The target is a YolD-like family protein from Bacillus: MLPEHVARLNPIIDEQQAEEFEAAIAYAMSVNKPLIFSIYESGVVNQLKGFTQYINYEKKMLHIKELSDDIHFVLLDDIVGVSYD

The starting binder is a nanobody of 116 residues: EVQLQASGGGLVQAGGSLRLSCAASRSIISILEWGWYRQAPGKQRELVASIDVNGPKIYPDSVKGRFAISRDNAENTVYLQMNSLKPEDTAVYYCNTRGLFTNDFWGQGTQVTVSS

A model of the two together, with the target as the first chain:
């Protein structure tokens, strides 16, 4: 039996996930704690651990600072997971 | 479903003060950004104050130093203290929450009328 070609899922999150991700980000920012973000890009999901420093609502982008002080700019549309450390 | 309930409007003489409040109907544990907007007849709705989850506040020059926004996360409530009111502050005032992955929500307005 040949492996079936598995179409990659669009990283559209559902309403419950949206509420959960948003609550986690809001809480973590309020208590200055890092989160683990799962970032989907070009068919690959990578994890990024960092502090949300700024939310750009116009560009729909997060500024995430790693513990190393590197700053990542992450589009909201690329976020498919948010969890606590 | 989240509903925002704004209150505290009314009629006040110039130089007076009012305090607006806006509460979310459902217990939303964390809200990223609250905002107050106003709209006078025939004008576009404009930002009056905003406050994000970390506490940074934004005011346009027209109200800076006279208005103060604050939030009570435990009560899911935002406040707008309006001091030194002027007739040009007359408007319907609206509160909102700005969502990141979720929708923005808007409250029904509360009328503020400042007489000379």
């Amino acid at each position: 039996m040949l492996p079936e070609h598995v179409a990659r899922l669009n990283p559209i999150i559902d309403e419950q996930q949206a509420e959960e991700f948003e609550a986690a980000i809001a809480y973590a920012m309020s208590v200055n704690k890092p989160l683990i973000f799962s970032i989907y890009e070009s068919g690959v999901v990578n994890q990024l651990k960092g502090f949300t420093q700024y939310i750009n609502y116009e560009k729909k982008m997060l500024h995430i600072k790693e513990l190393s002080d590197d700053i990542h700019f992450v589009l909201l549309d690329d976020i498919v997971g948010v969890s606590y450390d | 479903e989240v509903q925002l309930q704004a209150s505290g409007g009314g009629l006040v003489q110039a130089g007076g003060s009012l305090r607006l409040s806006c509460a979310a109907s459902r217990s939303i544990i964390s809200i990223l950004e609250w905002g107050w907007y106003r709209q006078a007849p025939g004008k576009q709705r404009e930002l009056v104050a905003s406050i994000d989850v970390n506490g940074p506040k934004i005011y346009p020059d027209s109200v800076k130093g006279r208005f103060a926004i604050s939030r009570d996360n435990a009560e899911n409530t935002v406040y707008l203290q309006m001091n030194s009111l002027k007739p040009e502050d007359t408007a319907v005032y609206y509160c909102n929450t700005r969502g990141l992955f979720t929708n923005d929500f808007w409250g029904q307005g509360t009328q503020v009328t400042v007489s000379s």

The site combines a helical face of the target, including acidic E19 and E22 and nonpolar F21, I25 and A26, with nearby I55, Y57, L62 and L76. All three binder CDR loops touch it. Numbering is sequential along each chain and follows no antibody scheme. Every structure here is modelled, and every verdict on binding is a prediction drawn from it, not a measurement.

## R98W and G99K

What happens when CDR3 takes on tryptophan and lysine together? With R98W and G99K, computed binding drops sharply. Binder R98 lies against target Y57, while G99 only grazes target E22 and Y57. The variant has no reliable placement, and neither mutation can be blamed alone.

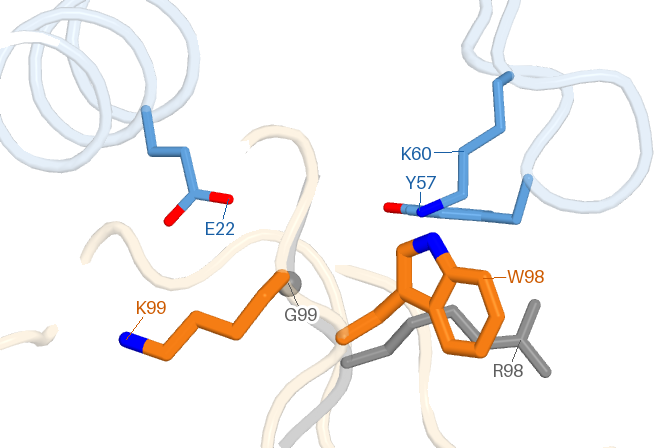
R98W and G99K near target E22, Y57 and K60, with old side chains gray, new ones orange and target residues blue. Dashes in these pictures mark polar contacts in a single prediction; the text counts only contacts that most of the models share.

## G99H

What does histidine do in place of that glycine? G99H leaves predicted binding about the same. The histidine hydrogen-bonds to target E22 and makes a backbone hydrogen bond with target K60, but binder F101 loses its backbone bond to E22, and some neighboring packing disappears. Gains and losses seem to cancel, and the parent sequence stays.

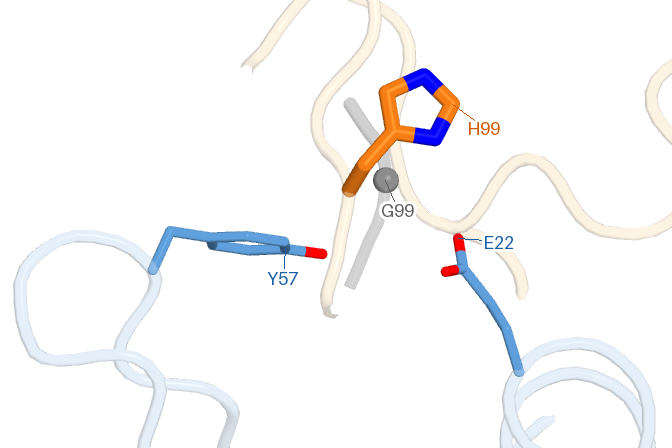
G99H beside target E22 and Y57.

## I31M

How does exchanging one hydrophobic residue for another in CDR1 fare? I31M is strongly disfavored by the calculation. Binder I31 only brushes target A26, so direct contacts do not explain why the variant finds no dependable pose. Perhaps the branched isoleucine supports the loop's shape.

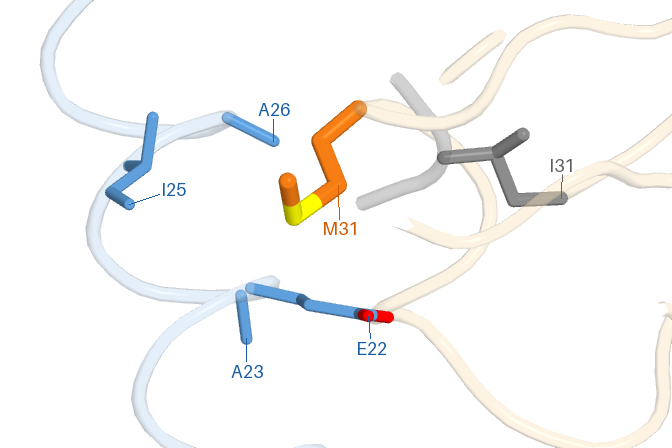
I31M near target E22, A23, I25 and A26.

## R98V and G99Y

What about valine and tyrosine in CDR3? R98V with G99Y is predicted to bind much worse, with no trustworthy pose. Valine may be too short to reach target Y57 as arginine does, or tyrosine may strain the loop; the pair leaves this open.

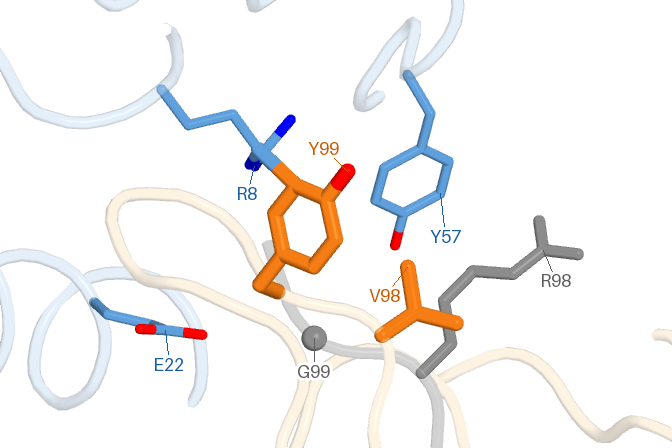
R98V and G99Y with target R8, E22 and Y57.

## S30F

What if a small CDR1 serine becomes aromatic? S30F is expected to reduce affinity. Binder S30 rests on target A26, and the variant cannot be placed with confidence. A phenyl ring may be too bulky so close to the helix.

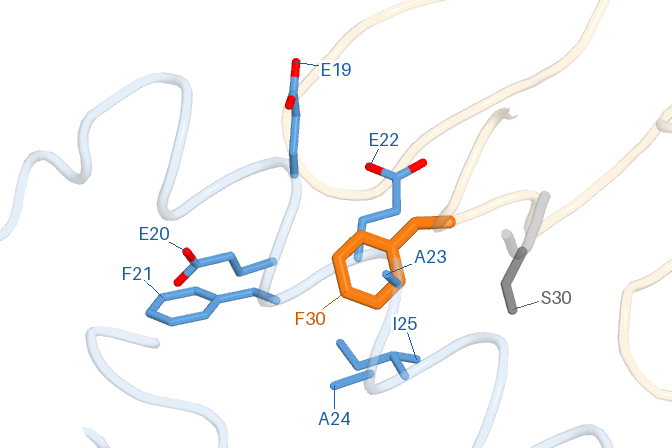
S30F, laid onto the earlier design's pose, beside target E19 through I25.

## F101N

How does a small amide compare with an aromatic ring? With F101N, the modelled interaction gets far weaker. Binder F101 nestles among target I13, A18, F21, E22, I25, L76 and I79. Asparagine yields no convincing pose, probably because it is too small and polar for this largely hydrophobic pocket.

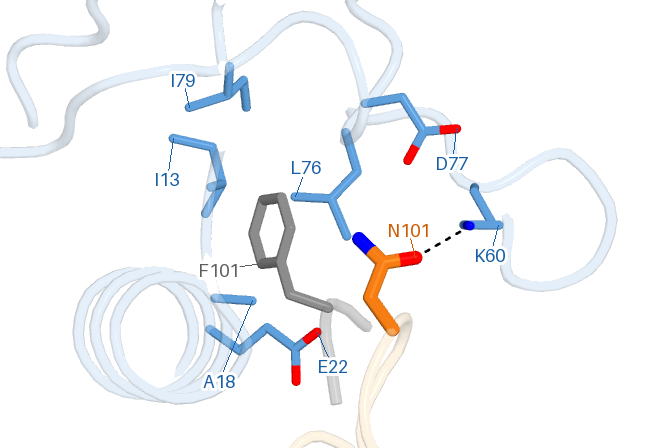
F101N among target I13, A18, E22, L76 and I79.

## N54R

What does a longer polar side chain do in CDR2? N54R is predicted to bind better. Like asparagine, arginine lies against target M29, but it also hydrogen-bonds to the backbone of target Q53, a plausible benefit of its reach. N54R enters the parent sequence.

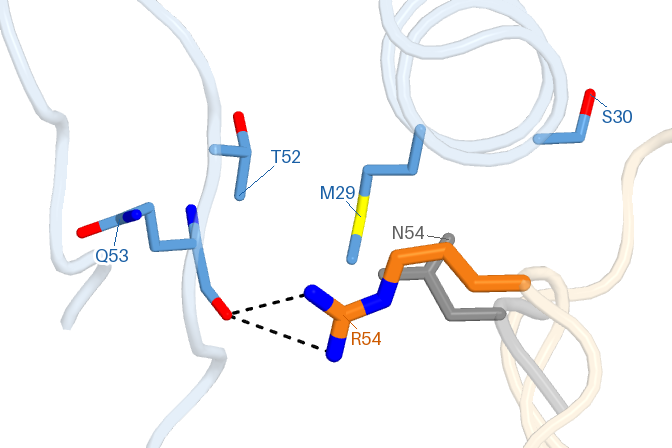
N54R with target M29, S30, T52 and Q53.

## I29L and W34M

What follows from two hydrophobic exchanges in CDR1? With I29L and W34M, computed binding goes up sharply. Binder I29 merely skims target A26, whereas L29 packs against target Y27 and forms a backbone-to-backbone hydrogen bond with it. Binder position 34 has no lasting target contact before or after, and binder L100 loses target L62. The Y27 contact is a likely explanation, though W34M could contribute indirectly. Both mutations are carried forward.

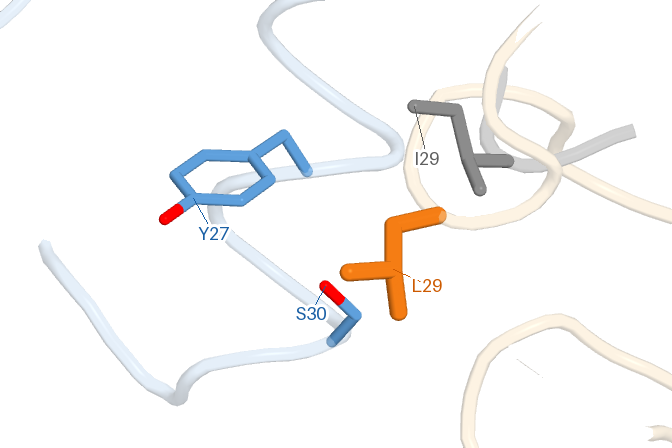
I29L beside target Y27 and S30.

## L100F

What if a CDR3 leucine becomes aromatic? L100F is expected to enhance affinity. Phenylalanine keeps the backbone hydrogen bond to target E22 and the contacts with target I55, Y57 and L76, and adds target K60, M61 and L62. This broader coverage apparently outweighs the packing against E22 that binder positions 100 and 101 give up. L100F joins the parent sequence.

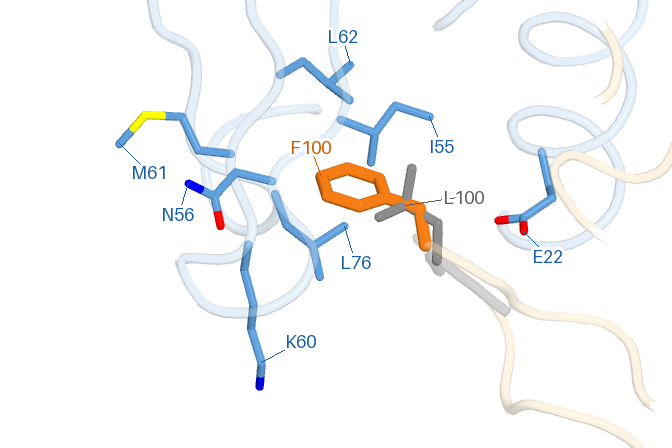
L100F among target E22, I55, K60, M61, L62 and L76.

## F101H

How does one ring compare with another at binder position 101? F101H is heavily disfavored by the calculation. Histidine keeps the backbone bond to target E22 but abandons the hydrophobic pocket for target E19. Contacts shift elsewhere too, with binder D52 gaining target Y57 as binder R98 loses it. The pocket seems poorly suited to a polar ring.

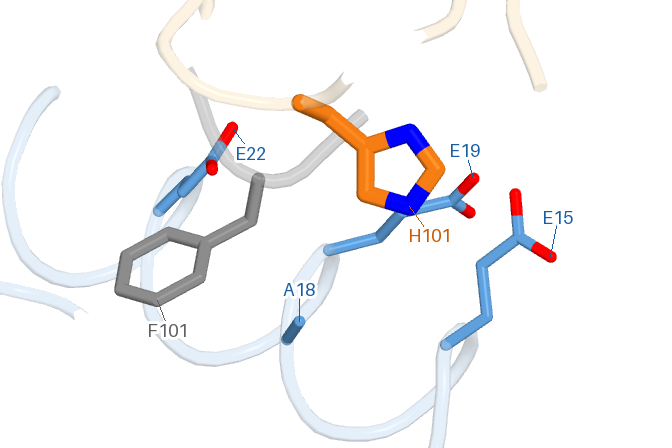
F101H, with the old binder laid onto the new pose, near target E15, A18, E19 and E22.

## R54M and F100L

What happens with methionine in CDR2 and leucine in CDR3? With R54M and F100L, the modelled interaction gets weaker. Methionine retains target M29 but has no side-chain donor for the backbone of target Q53, and leucine lets go of target K60, M61 and L62. Either loss could matter, and extra packing by binder V53 and F101 does not appear to compensate.

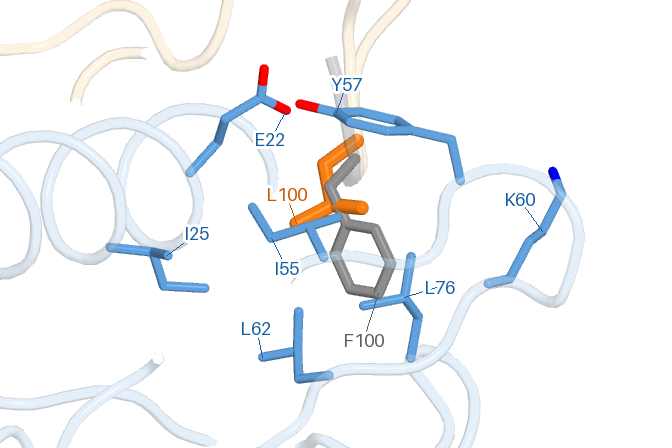
F100L among target E22, I55, Y57, K60, L62 and L76.

## G99R and F101I

What comes of pairing a positive charge with a branched aliphatic side chain? G99R with F101I is predicted to bind far worse. Arginine forms salt bridges with target E19 and E22, while isoleucine stays in the pocket but misses target I13, I25 and I79. Exposed salt bridges often yield little because water competes for the charges, so they may not repay the lost packing.

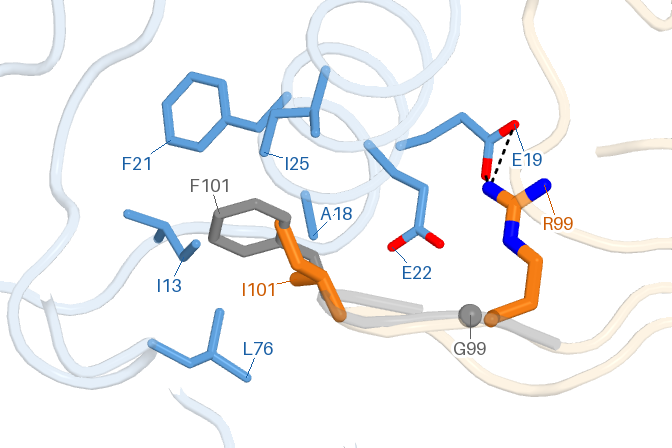
G99R and F101I with target I13, E19, F21, E22, I25 and L76.

## F100R and T102I

What about arginine and isoleucine on either side of binder F101? F100R with T102I sends computed binding steeply down, leaving no reliable pose. Arginine would bring charge to a largely nonpolar patch, and isoleucine lacks the hydroxyl through which binder T102 bonds to target E22. Either could be responsible.

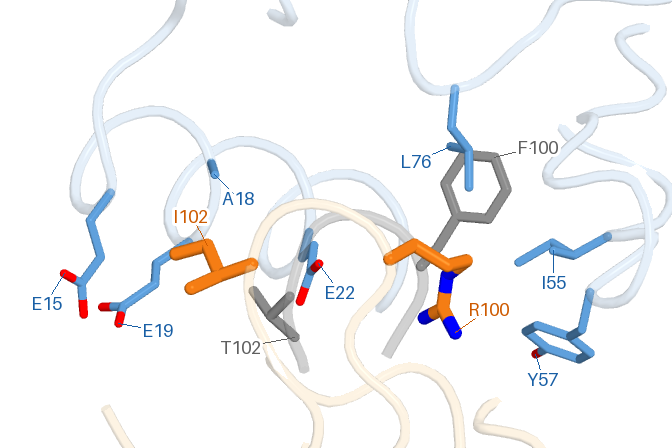
F100R and T102I near target A18, E19, E22, I55, Y57 and L76.

## S30W

How does tryptophan fare at binder position 30, which now rests on target A23? S30W is disfavored by the calculation. The indole keeps A23 and reaches target Y27, but binder L29 loses both its packing and its backbone bond there. The large ring seems to displace a more useful contact.

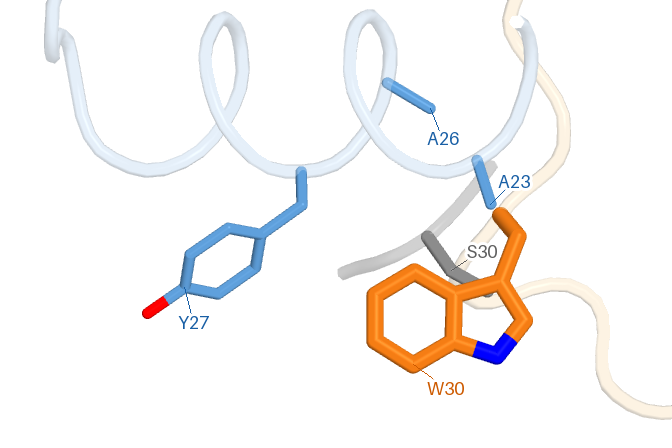
S30W beside target A23, A26 and Y27.

## I31R

What does a charge do at binder position 31? I31R is expected to reduce affinity. Arginine, like isoleucine, hardly meets target A26, yet binder L29 again loses its hold on target Y27. Together with I31M, this suggests that isoleucine helps position CDR1.

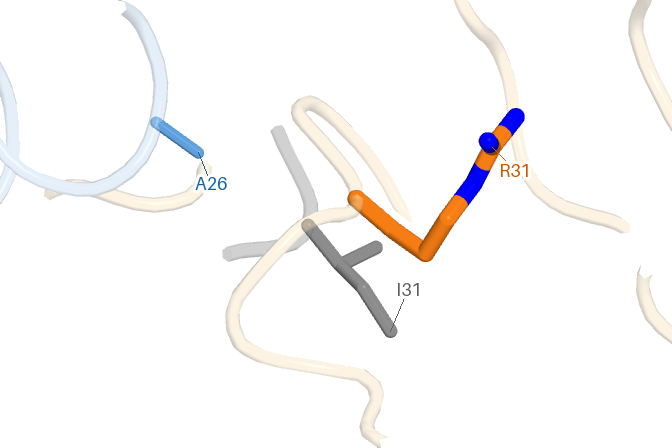
I31R near target A26.

## R54P and F101M

What results from rigid proline in CDR2 and flexible methionine in CDR3? With R54P and F101M, the modelled interaction becomes much weaker. Proline loses the hydrogen bond to target Q53 and scarcely reaches target M29. Methionine touches target F21, E22 and L76 but misses the rest of the pocket. Both mutations shed contacts, so their shares cannot be separated.

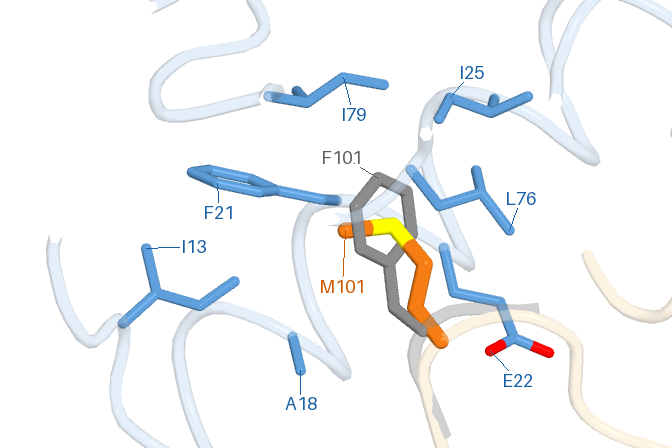
F101M among target I13, A18, F21, E22, I25, L76 and I79.

## S30M and T102W

What if two small hydroxyl-bearing residues grow larger? S30M with T102W is predicted to bind much worse. Methionine keeps serine's contact with target A23. Tryptophan reaches target A7 and E15 but forfeits threonine's packing and hydrogen bonds with target E22. That loss is a plausible cause, though neither mutation is tested alone.

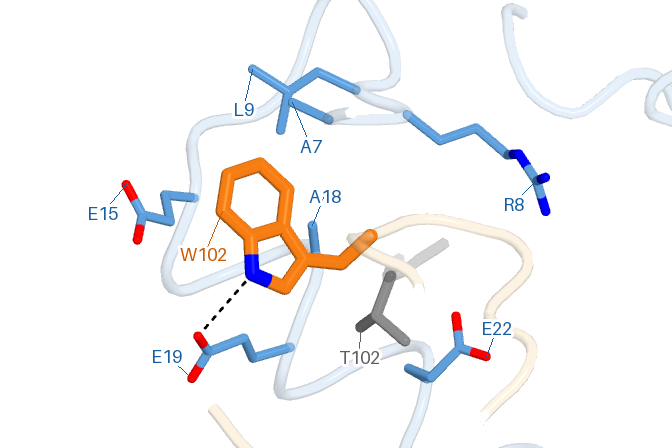
T102W near target A7, E15, A18, E19 and E22.

## The design and its target

The best design overall carries I29L, W34M, N54R and L100F. It has a confidently modelled interface and is predicted to bind far better than the start.

Its sequence is: EVQLQASGGGLVQAGGSLRLSCAASRSILSILEMGWYRQAPGKQRELVASIDVRGPKIYPDSVKGRFAISRDNAENTVYLQMNSLKPEDTAVYYCNTRGFFTNDFWGQGTQVTVSS

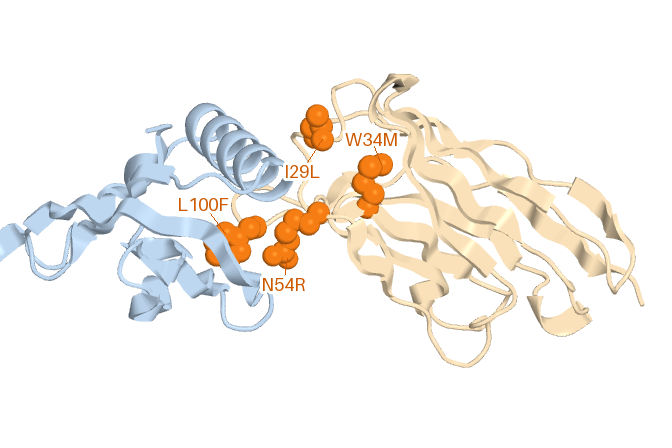
The whole final complex, with the target pale blue, the binder pale orange and side chains that differ from the start as orange spheres.

The predictions favor a binder centered on CDR3, with phenylalanine at 100 spreading across target I55, Y57, M61 and L62, and phenylalanine at 101 filling the pocket around target F21, I25 and L76. Binder T102 supplies a hydroxyl to target E22, which also bonds to the loop's backbone. Around this core, they favor a long hydrogen-bond donor, arginine, at binder position 54, and L29 against target Y27, tested only alongside M34.

They argue for keeping binder I31 and, on evidence from paired mutations only, R98. They disfavor bulk at binder position 30, every tested replacement of F101, and variants that add peripheral contacts or salt bridges while giving up pocket packing or the hydrogen bonds to target E22.